# An antibody Fv against a Janthinobacterium thioredoxin

An arginine on a surface loop lay at the centre of the site addressed here, on a thioredoxin from an unclassified Janthinobacterium. Nothing was made or assayed, so every structure and binding effect described is a prediction.

Target: MGNFVDLSAEAFSNFIREGDTIVLFSASWCRPCNEMKPVFQTLANELTDRARFGVIDSAVSPTVAVTMGVRSVPSIVLFRDGRLRLMLSGQRTLAAVKQAIVEELQEPS

Starting Fv: VH: EVQLQQSGAELVRAGSSVKMSCKASGYTFTEHFMNWVKQRPGQGLEWIGYINSYSGNAKYNEKFKGKTTLTVDKSSSTAYMQLRSLTSEDSAVYFCARNTVVSPTPDFDYWGQGTTLTVSS VL: DIQMTQTTSSLSASLGDRVTISCRASQDISDYLNWYQQKPDGTVSLLIYYADDLQSGVPSRFSGSGSGTDYSLTISNLEQEDIATYFCQQDYTEPLTFGGGTKLEIK

In silico complex, binder last:
Amino acid sequence: MGNFVDLSAEAFSNFIREGDTIVLFSASWCRPCNEMKPVFQTLANELTDRARFGVIDSAVSPTVAVTMGVRSVPSIVLFRDGRLRLMLSGQRTLAAVKQAIVEELQEPS
Amino acid sequence: EVQLQQSGAELVRAGSSVKMSCKASGYTFTEHFMNWVKQRPGQGLEWIGYINSYSGNAKYNEKFKGKTTLTVDKSSSTAYMQLRSLTSEDSAVYFCARNTVVSPTPDFDYWGQGTTLTVSS
Amino acid sequence: DIQMTQTTSSLSASLGDRVTISCRASQDISDYLNWYQQKPDGTVSLLIYYADDLQSGVPSRFSGSGSGTDYSLTISNLEQEDIATYFCQQDYTEPLTFGGGTKLEIK
Repeated sequence: MGNFVDLSAEAFSNFIREGDTIVLFSASWCRPCNEMKPVFQTLANELTDRARFGVIDSAVSPTVAVTMGVRSVPSIVLFRDGRLRLMLSGQRTLAAVKQAIVEELQEPS
Repeated sequence: EVQLQQSGAELVRAGSSVKMSCKASGYTFTEHFMNWVKQRPGQGLEWIGYINSYSGNAKYNEKFKGKTTLTVDKSSSTAYMQLRSLTSEDSAVYFCARNTVVSPTPDFDYWGQGTTLTVSS
Repeated sequence: DIQMTQTTSSLSASLGDRVTISCRASQDISDYLNWYQQKPDGTVSLLIYYADDLQSGVPSRFSGSGSGTDYSLTISNLEQEDIATYFCQQDYTEPLTFGGGTKLEIK
């Protein structure tokens, strides 16, 4: 069961505009991205009441990634009301990603 | 075809500044990052830093902060590196090299031909 | 900073040989390791990224291997055009750092 949205470039700005949103920048051919997808899926399931989750394919939409300052895939980025709050680059464990995200979600705006 | 054409060799006096260029073609300049790399004769390679070709935001290896300034001109698809307060330790070949956001690593998939800088006393 | 060590600075081999060039990182870099070739004219190109992924257009006689702190570049069936200096580079963490290079010559 997916608790995330597959985002097009056109949908990205509206998706992150309001509230807490978490986006995985990924590419289908990318080996560490394939290892991060189950981590991201588990995270989306556990935090569905705290944030909205989306995935964007950076090979299809590289301009979005560059605009946000993403240098490589995979990257997990937290936005609050459209503002970048946290960027986690590269392959990471569920525990490390979850801790960083939960800590950032608890911060006042 | 992706090409990074760097400016010509420079012979400059110690204590002065120099600005070299890297003109990109064959791809969408603002969809990539531009890196700069130093190579002294007979030495390895040192990463200087990168610049986001869209935003113009740069990040530097701490070793080169204060020595270098990276800029871009989006309208001409050109990246620039300025070196200041030149000493003989700055004599080297300097490369520009791009990385793509879609790679699993920020690897440098295309390199310029290099610009040779010679600093005279 | 992560130090990258290529213990062999120079290597001679014959055409058709199998050559292995080693690279060691001062800490685990989780396969965030690239290999570059610098030809005698100074031209630099990417050969291998993410430890063992072959860059498009690079001949299949090049291969990468290793994990953790120890990585290798192998050239099977050495050809004249493989005369170059080979650099490893980590991009696990900034600053990005390179090995000292291994110069390959053909006898």

The prefixes H: and L: mark the antibody's heavy and light chains, each numbered sequentially, and unprefixed residues belong to the target. At the start, H:F33, H:Y50 and H:N99 met the arginine, R71. CDR-H3 lay across W29, V66 and V73, while the light chain reached R31, P32 and Q91.

## Trial 1: H:N99E and H:P106E

H:N99E and H:P106E brought a large predicted gain. H:N99 had hydrogen-bonded to R71, and H:P106 had only grazed it. Both new CDR-H3 glutamates formed salt bridges with the arginine, and H:E106 also packed against it. Charge complementarity was the likely benefit, and the variant became the running best.

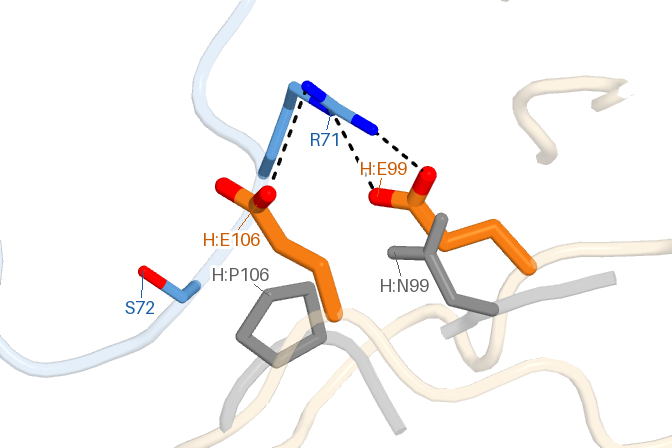
H:P106E and H:N99E beside R71 and S72, with old side chains gray, new ones orange and target residues blue. Each close-up shows one of several predicted models, with close polar atoms joined by dashes; the text follows the consensus of the predictions, so the two can differ.

## Trial 2: H:V102R, H:S103K and H:P104V

With H:V102R, H:S103K and H:P104V, the modelled interface deteriorated sharply. Valine at H:102 had fitted against W29, S58 and A59, whereas arginine kept only W29. The other replacements added packing, but H:F33 lost G69 and V70. Extra positive charge near R71 may also have hurt.

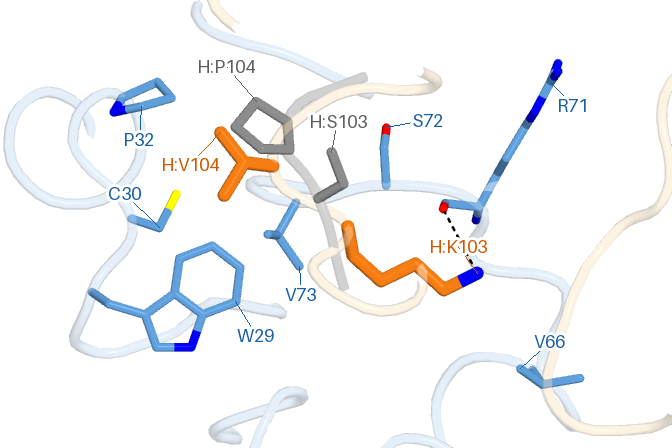
H:S103K and H:P104V with W29, P32, S72 and V73.

## Trial 3: H:Y54W and L:S30D

H:Y54W and L:S30D left the prediction essentially unchanged. Tryptophan in CDR-H2 rested on T67 as tyrosine had, and neither residue at L:30 held a stable contact. The running best was retained.

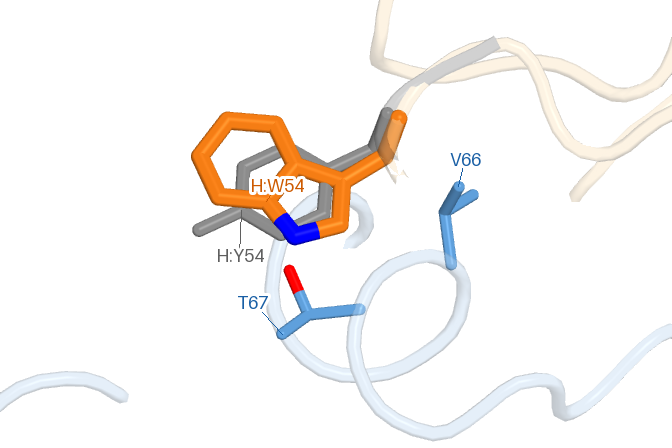
H:Y54W near V66 and T67.

## Trial 4: H:T100D, L:E94D and L:L96S

After H:T100D, L:E94D and L:L96S, the modelled interface improved. H:100 still only brushed R71, L:96 remained out of steady contact, and the shorter acid at L:94 gave up a salt bridge to R71. Elsewhere, H:V101 gained packing on A65 and R71, and H:E31 on P62. The benefit may therefore have been indirect, and no single replacement could be credited. All three entered the running best.

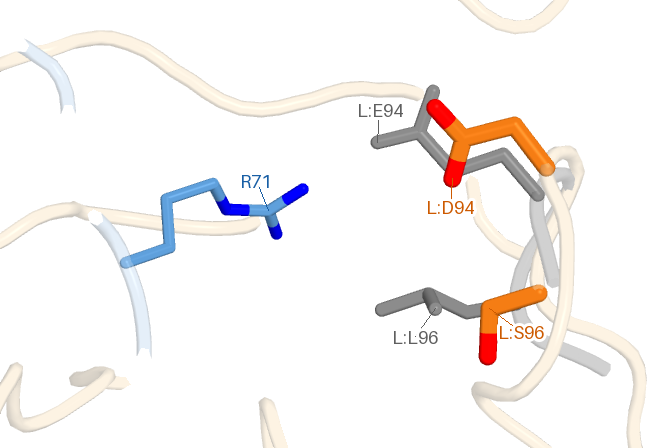
L:E94D and L:L96S near R71.

## Trial 5: H:E31D, H:E99N and H:E106P

Combining H:E31D, H:E99N and H:E106P caused a predicted loss. Aspartate in CDR-H1 preserved the packing on P62 and the hydrogen bond to T63. The reversions were the likelier cause, since they traded salt bridges to R71 for neutral contacts.

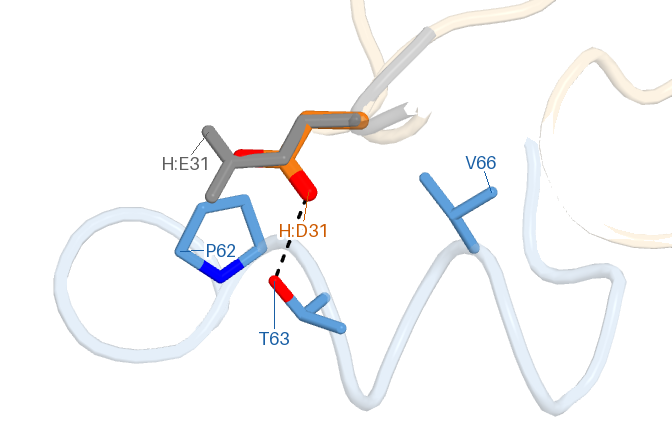
H:E31D beside P62, T63 and V66.

## Trial 6: H:N52R, H:S103Y and H:E106P

H:N52R, H:S103Y and H:E106P produced a large predicted loss, and the antibody could not be placed reliably. H:N52 and H:S103 had hydrogen-bonded to the backbones of V66 and V73. Bulkier residues may have crowded these close approaches, while proline removed an acidic partner of R71.

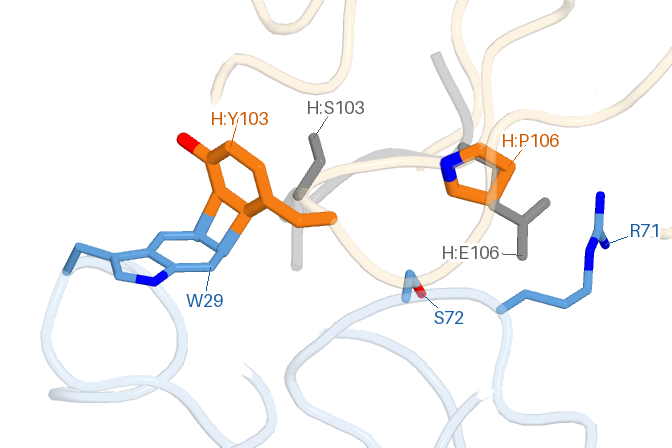
H:E106P and H:S103Y with W29, R71 and S72.

## Trial 7: H:F33W and H:N35Y

Under H:F33W and H:N35Y, the modelled interface deteriorated greatly. Tryptophan kept the phenylalanine's packing on G69, V70 and R71 and added a hydrogen bond to the V70 backbone. H:Y35 bonded to R71, which asparagine had scarcely reached. These contacts did not explain the loss, although the larger rings may have introduced strain.

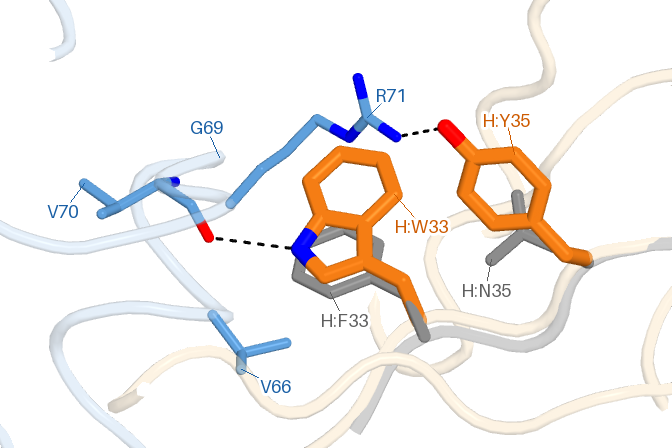
H:F33W and H:N35Y beside G69, V70 and R71.

## Trial 8: H:Y50R, L:Y32F and L:Y50R

The replacements H:Y50R, L:Y32F and L:Y50R led to a severe predicted loss, with no dependable binding geometry. H:Y50 had packed on R71 and L:Y50 on P32, beside R31, so the new arginines plausibly met like charges. Phenylalanine also lacked the hydroxyl with which L:Y32 could bond to the Q91 backbone.

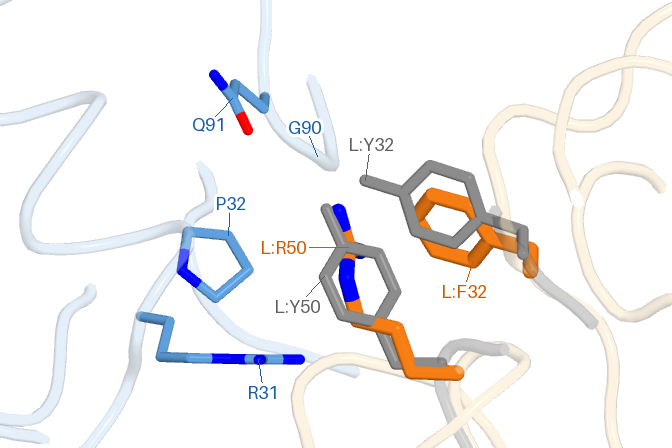
L:Y50R and L:Y32F with R31, P32 and Q91.

## Trial 9: H:E106P, L:Y32D and L:D53N

A variant carrying H:E106P, L:Y32D and L:D53N showed a large predicted loss. H:106 lost its salt bridge to R71, L:32 its bond to Q91, and L:53 its salt bridge to R31. A new bridge from L:D91 to R71 apparently could not compensate.

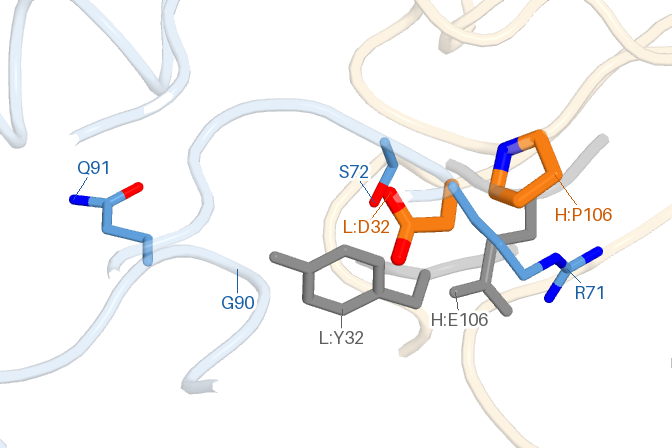
H:E106P and L:Y32D with R71, S72 and Q91.

## Trial 10: H:E31F and H:E106D

The modelled interface deteriorated with H:E31F and H:E106D. Phenylalanine packed on P62 and T63 but could not hydrogen-bond to the threonine. Aspartate retained the salt bridge to R71, so the missing bond was the more visible explanation, although the shorter acid may have contributed.

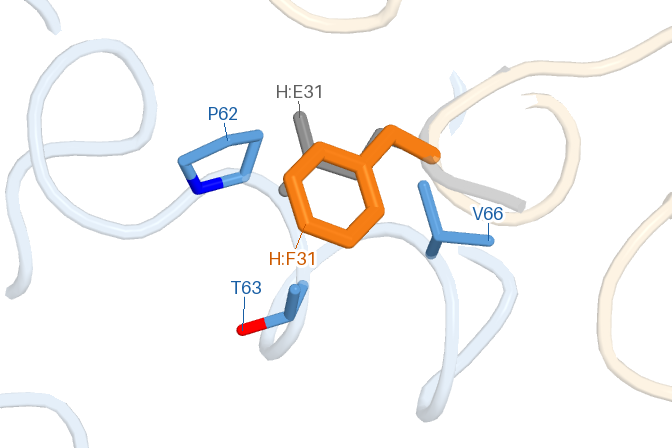
H:E31F beside P62, T63 and V66.

## Trial 11: H:N52A and H:V101N

H:N52A with H:V101N gave a steep predicted loss. Alanine could not bond to the V66 backbone. Asparagine at H:101 abandoned P62, A65 and V66, a nonpolar helical patch probably ill suited to an amide. The bond from H:E31 to T63 also disappeared.

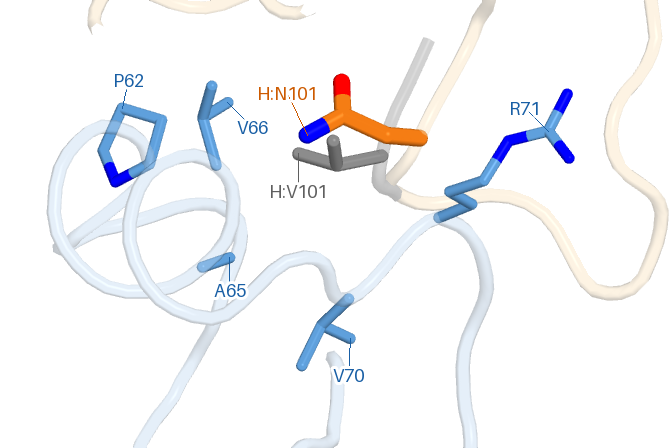
H:V101N among P62, A65, V66 and R71.

## Trial 12: H:Y54D, H:V101I and H:T105I

When H:Y54D, H:V101I and H:T105I were combined, the modelled interface deteriorated markedly. H:54 exchanged ring packing on T67 for a hydrogen bond, and H:105 still only skimmed S72. Isoleucine at H:101 kept P62 and V66 but lost A65 and R71, suggesting a poorer fit despite similar chemistry.

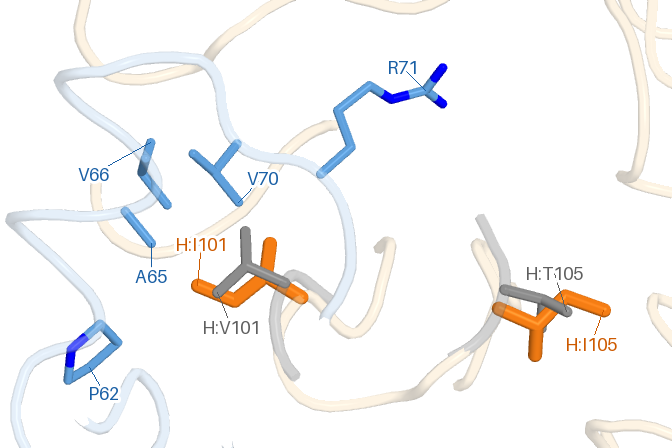
H:V101I and H:T105I with P62, A65, V66 and R71.

## Trial 13: H:F33N, H:N52F and H:P104M

H:F33N, H:N52F and H:P104M resulted in a large predicted loss and an uncertain binding position. Together they removed the ring lying on G69 through R71, the amide bonded to V66, and the rigid proline against P32. Any of these could have been responsible.

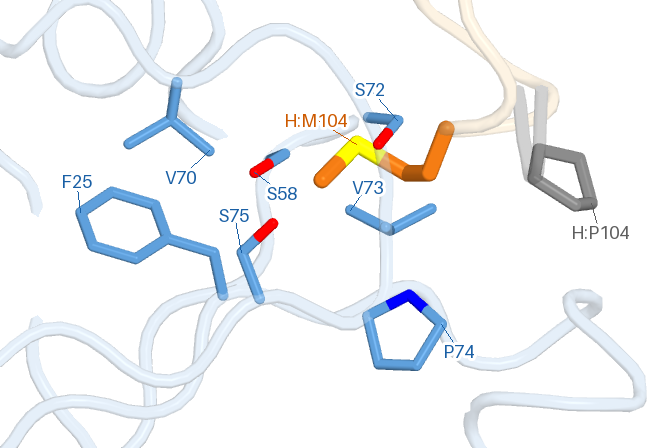
H:P104M, overlaid on the earlier design's pose, near V70, S72, V73 and P74.

## Trial 14: H:H32Y and H:N52I

From H:H32Y and H:N52I came a predicted loss. Tyrosine, like histidine, made only glancing contact with V66. Isoleucine could not reproduce the asparagine's bond to the V66 backbone, the likeliest cost, and H:V101 slipped off P62.

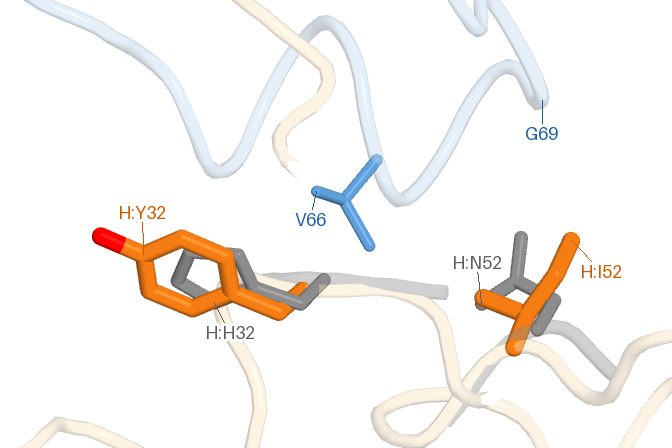
H:N52I and H:H32Y near V66 and G69.

## Trial 15: H:D100E, H:S103L and H:E106R

With H:D100E, H:S103L and H:E106R, the modelled interface deteriorated. H:100 remained peripheral, and leucine kept the main-chain bond to V73. Arginine at H:106 replaced a salt bridge with like charge beside R71, which probably outweighed a new bridge from L:D94.

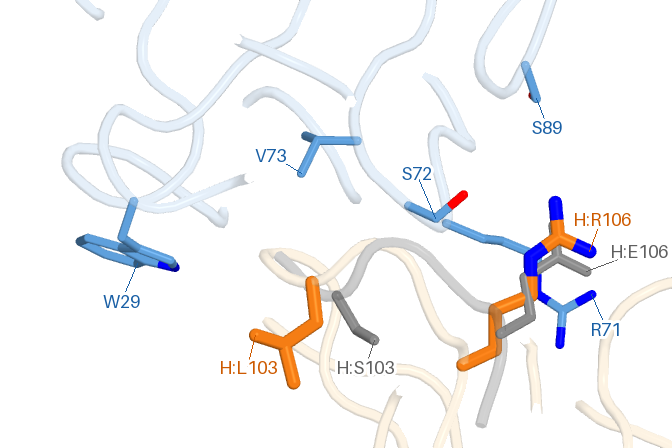
H:E106R and H:S103L with R71, S72 and V73.

## Trial 16: H:V101I and H:S103D

The pair H:V101I and H:S103D yielded a predicted loss. Aspartate preserved the main-chain bond to V73, but isoleucine again lost A65. The patch seemed better matched to valine, though a cost from the added charge could not be excluded.

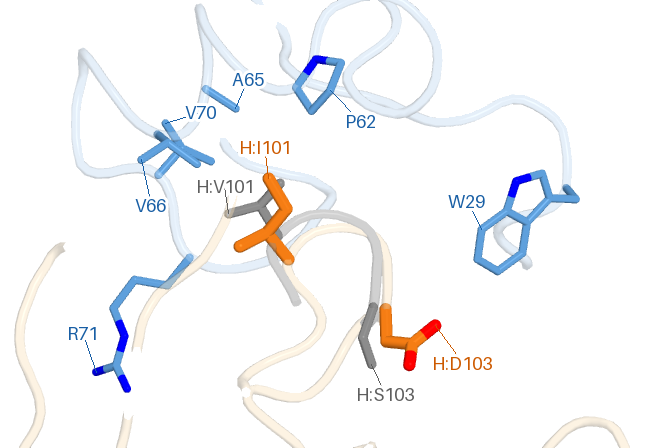
H:V101I and H:S103D with W29, P62, A65 and V66.

## Trial 17: H:F33Y, H:P104A and H:E106K

Following H:F33Y, H:P104A and H:E106K, the modelled interface deteriorated substantially. Tyrosine added hydrogen bonds to the G69 and V70 backbones but stopped packing on G69, and alanine still touched P32. Lysine forfeited the salt bridge to R71, so charge reversal was a plausible contributor.

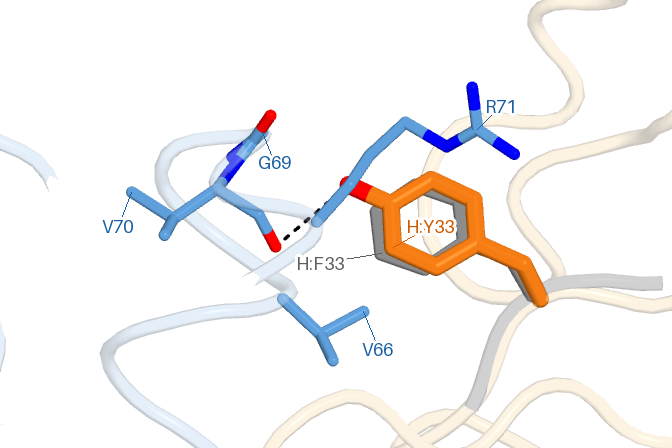
H:F33Y beside G69, V70 and R71.

## Trial 18: H:E99N, H:E106P and L:D31N

H:E99N, H:E106P and L:D31N incurred a large predicted loss. The reversions again removed salt bridges to R71. L:31 had no lasting contact in either form, so the contacts did not explain why this loss exceeded that of trial 5.

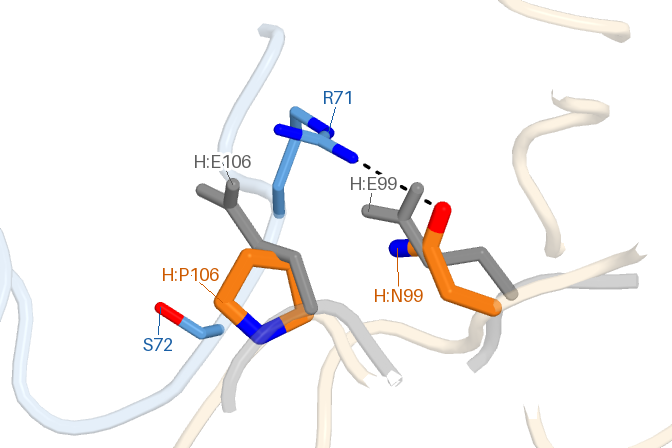
H:E106P and H:E99N beside R71 and S72.

## The final design

The best design came from trial 4 and carried H:N99E, H:T100D, H:P106E, L:E94D and L:L96S. It showed a large predicted gain over the start, with a confidently modelled interface.

Final Fv: VH: EVQLQQSGAELVRAGSSVKMSCKASGYTFTEHFMNWVKQRPGQGLEWIGYINSYSGNAKYNEKFKGKTTLTVDKSSSTAYMQLRSLTSEDSAVYFCAREDVVSPTEDFDYWGQGTTLTVSS VL: DIQMTQTTSSLSASLGDRVTISCRASQDISDYLNWYQQKPDGTVSLLIYYADDLQSGVPSRFSGSGSGTDYSLTISNLEQEDIATYFCQQDYTDPSTFGGGTKLEIK

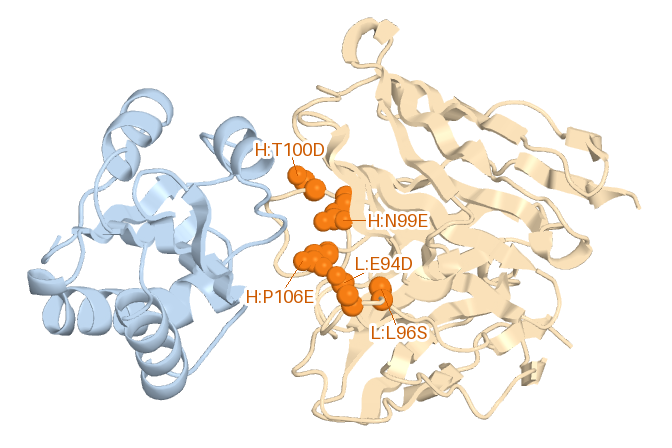
The final complex, with the target pale blue, the binder pale orange and side chains that differ from the start as orange spheres.

## What this target wants

The predictions favored acids facing the target's arginines: glutamates at H:99 and H:106 for R71, framed by H:F33 and H:Y50, and aspartates at L:52 and L:53 for R31. They also favored compact nonpolar residues in CDR-H3, with H:V101 on P62, A65 and V66, H:V102 on W29, and H:P104 on P32. The preferred hydrogen bonds ran from an acid at H:31 to T63, and from H:N52, L:Y32 and the main chain of H:S103 to the target's backbone. An aromatic ring suited T67, with tyrosine or tryptophan at H:54.

The predictions disfavored positive charge near either arginine, larger rings at H:33 and H:35, isoleucine or asparagine at H:101, and loss of the H:52 amide. Because replacements were always tried in groups, these preferences remained inferences, best supported for the acids around R71.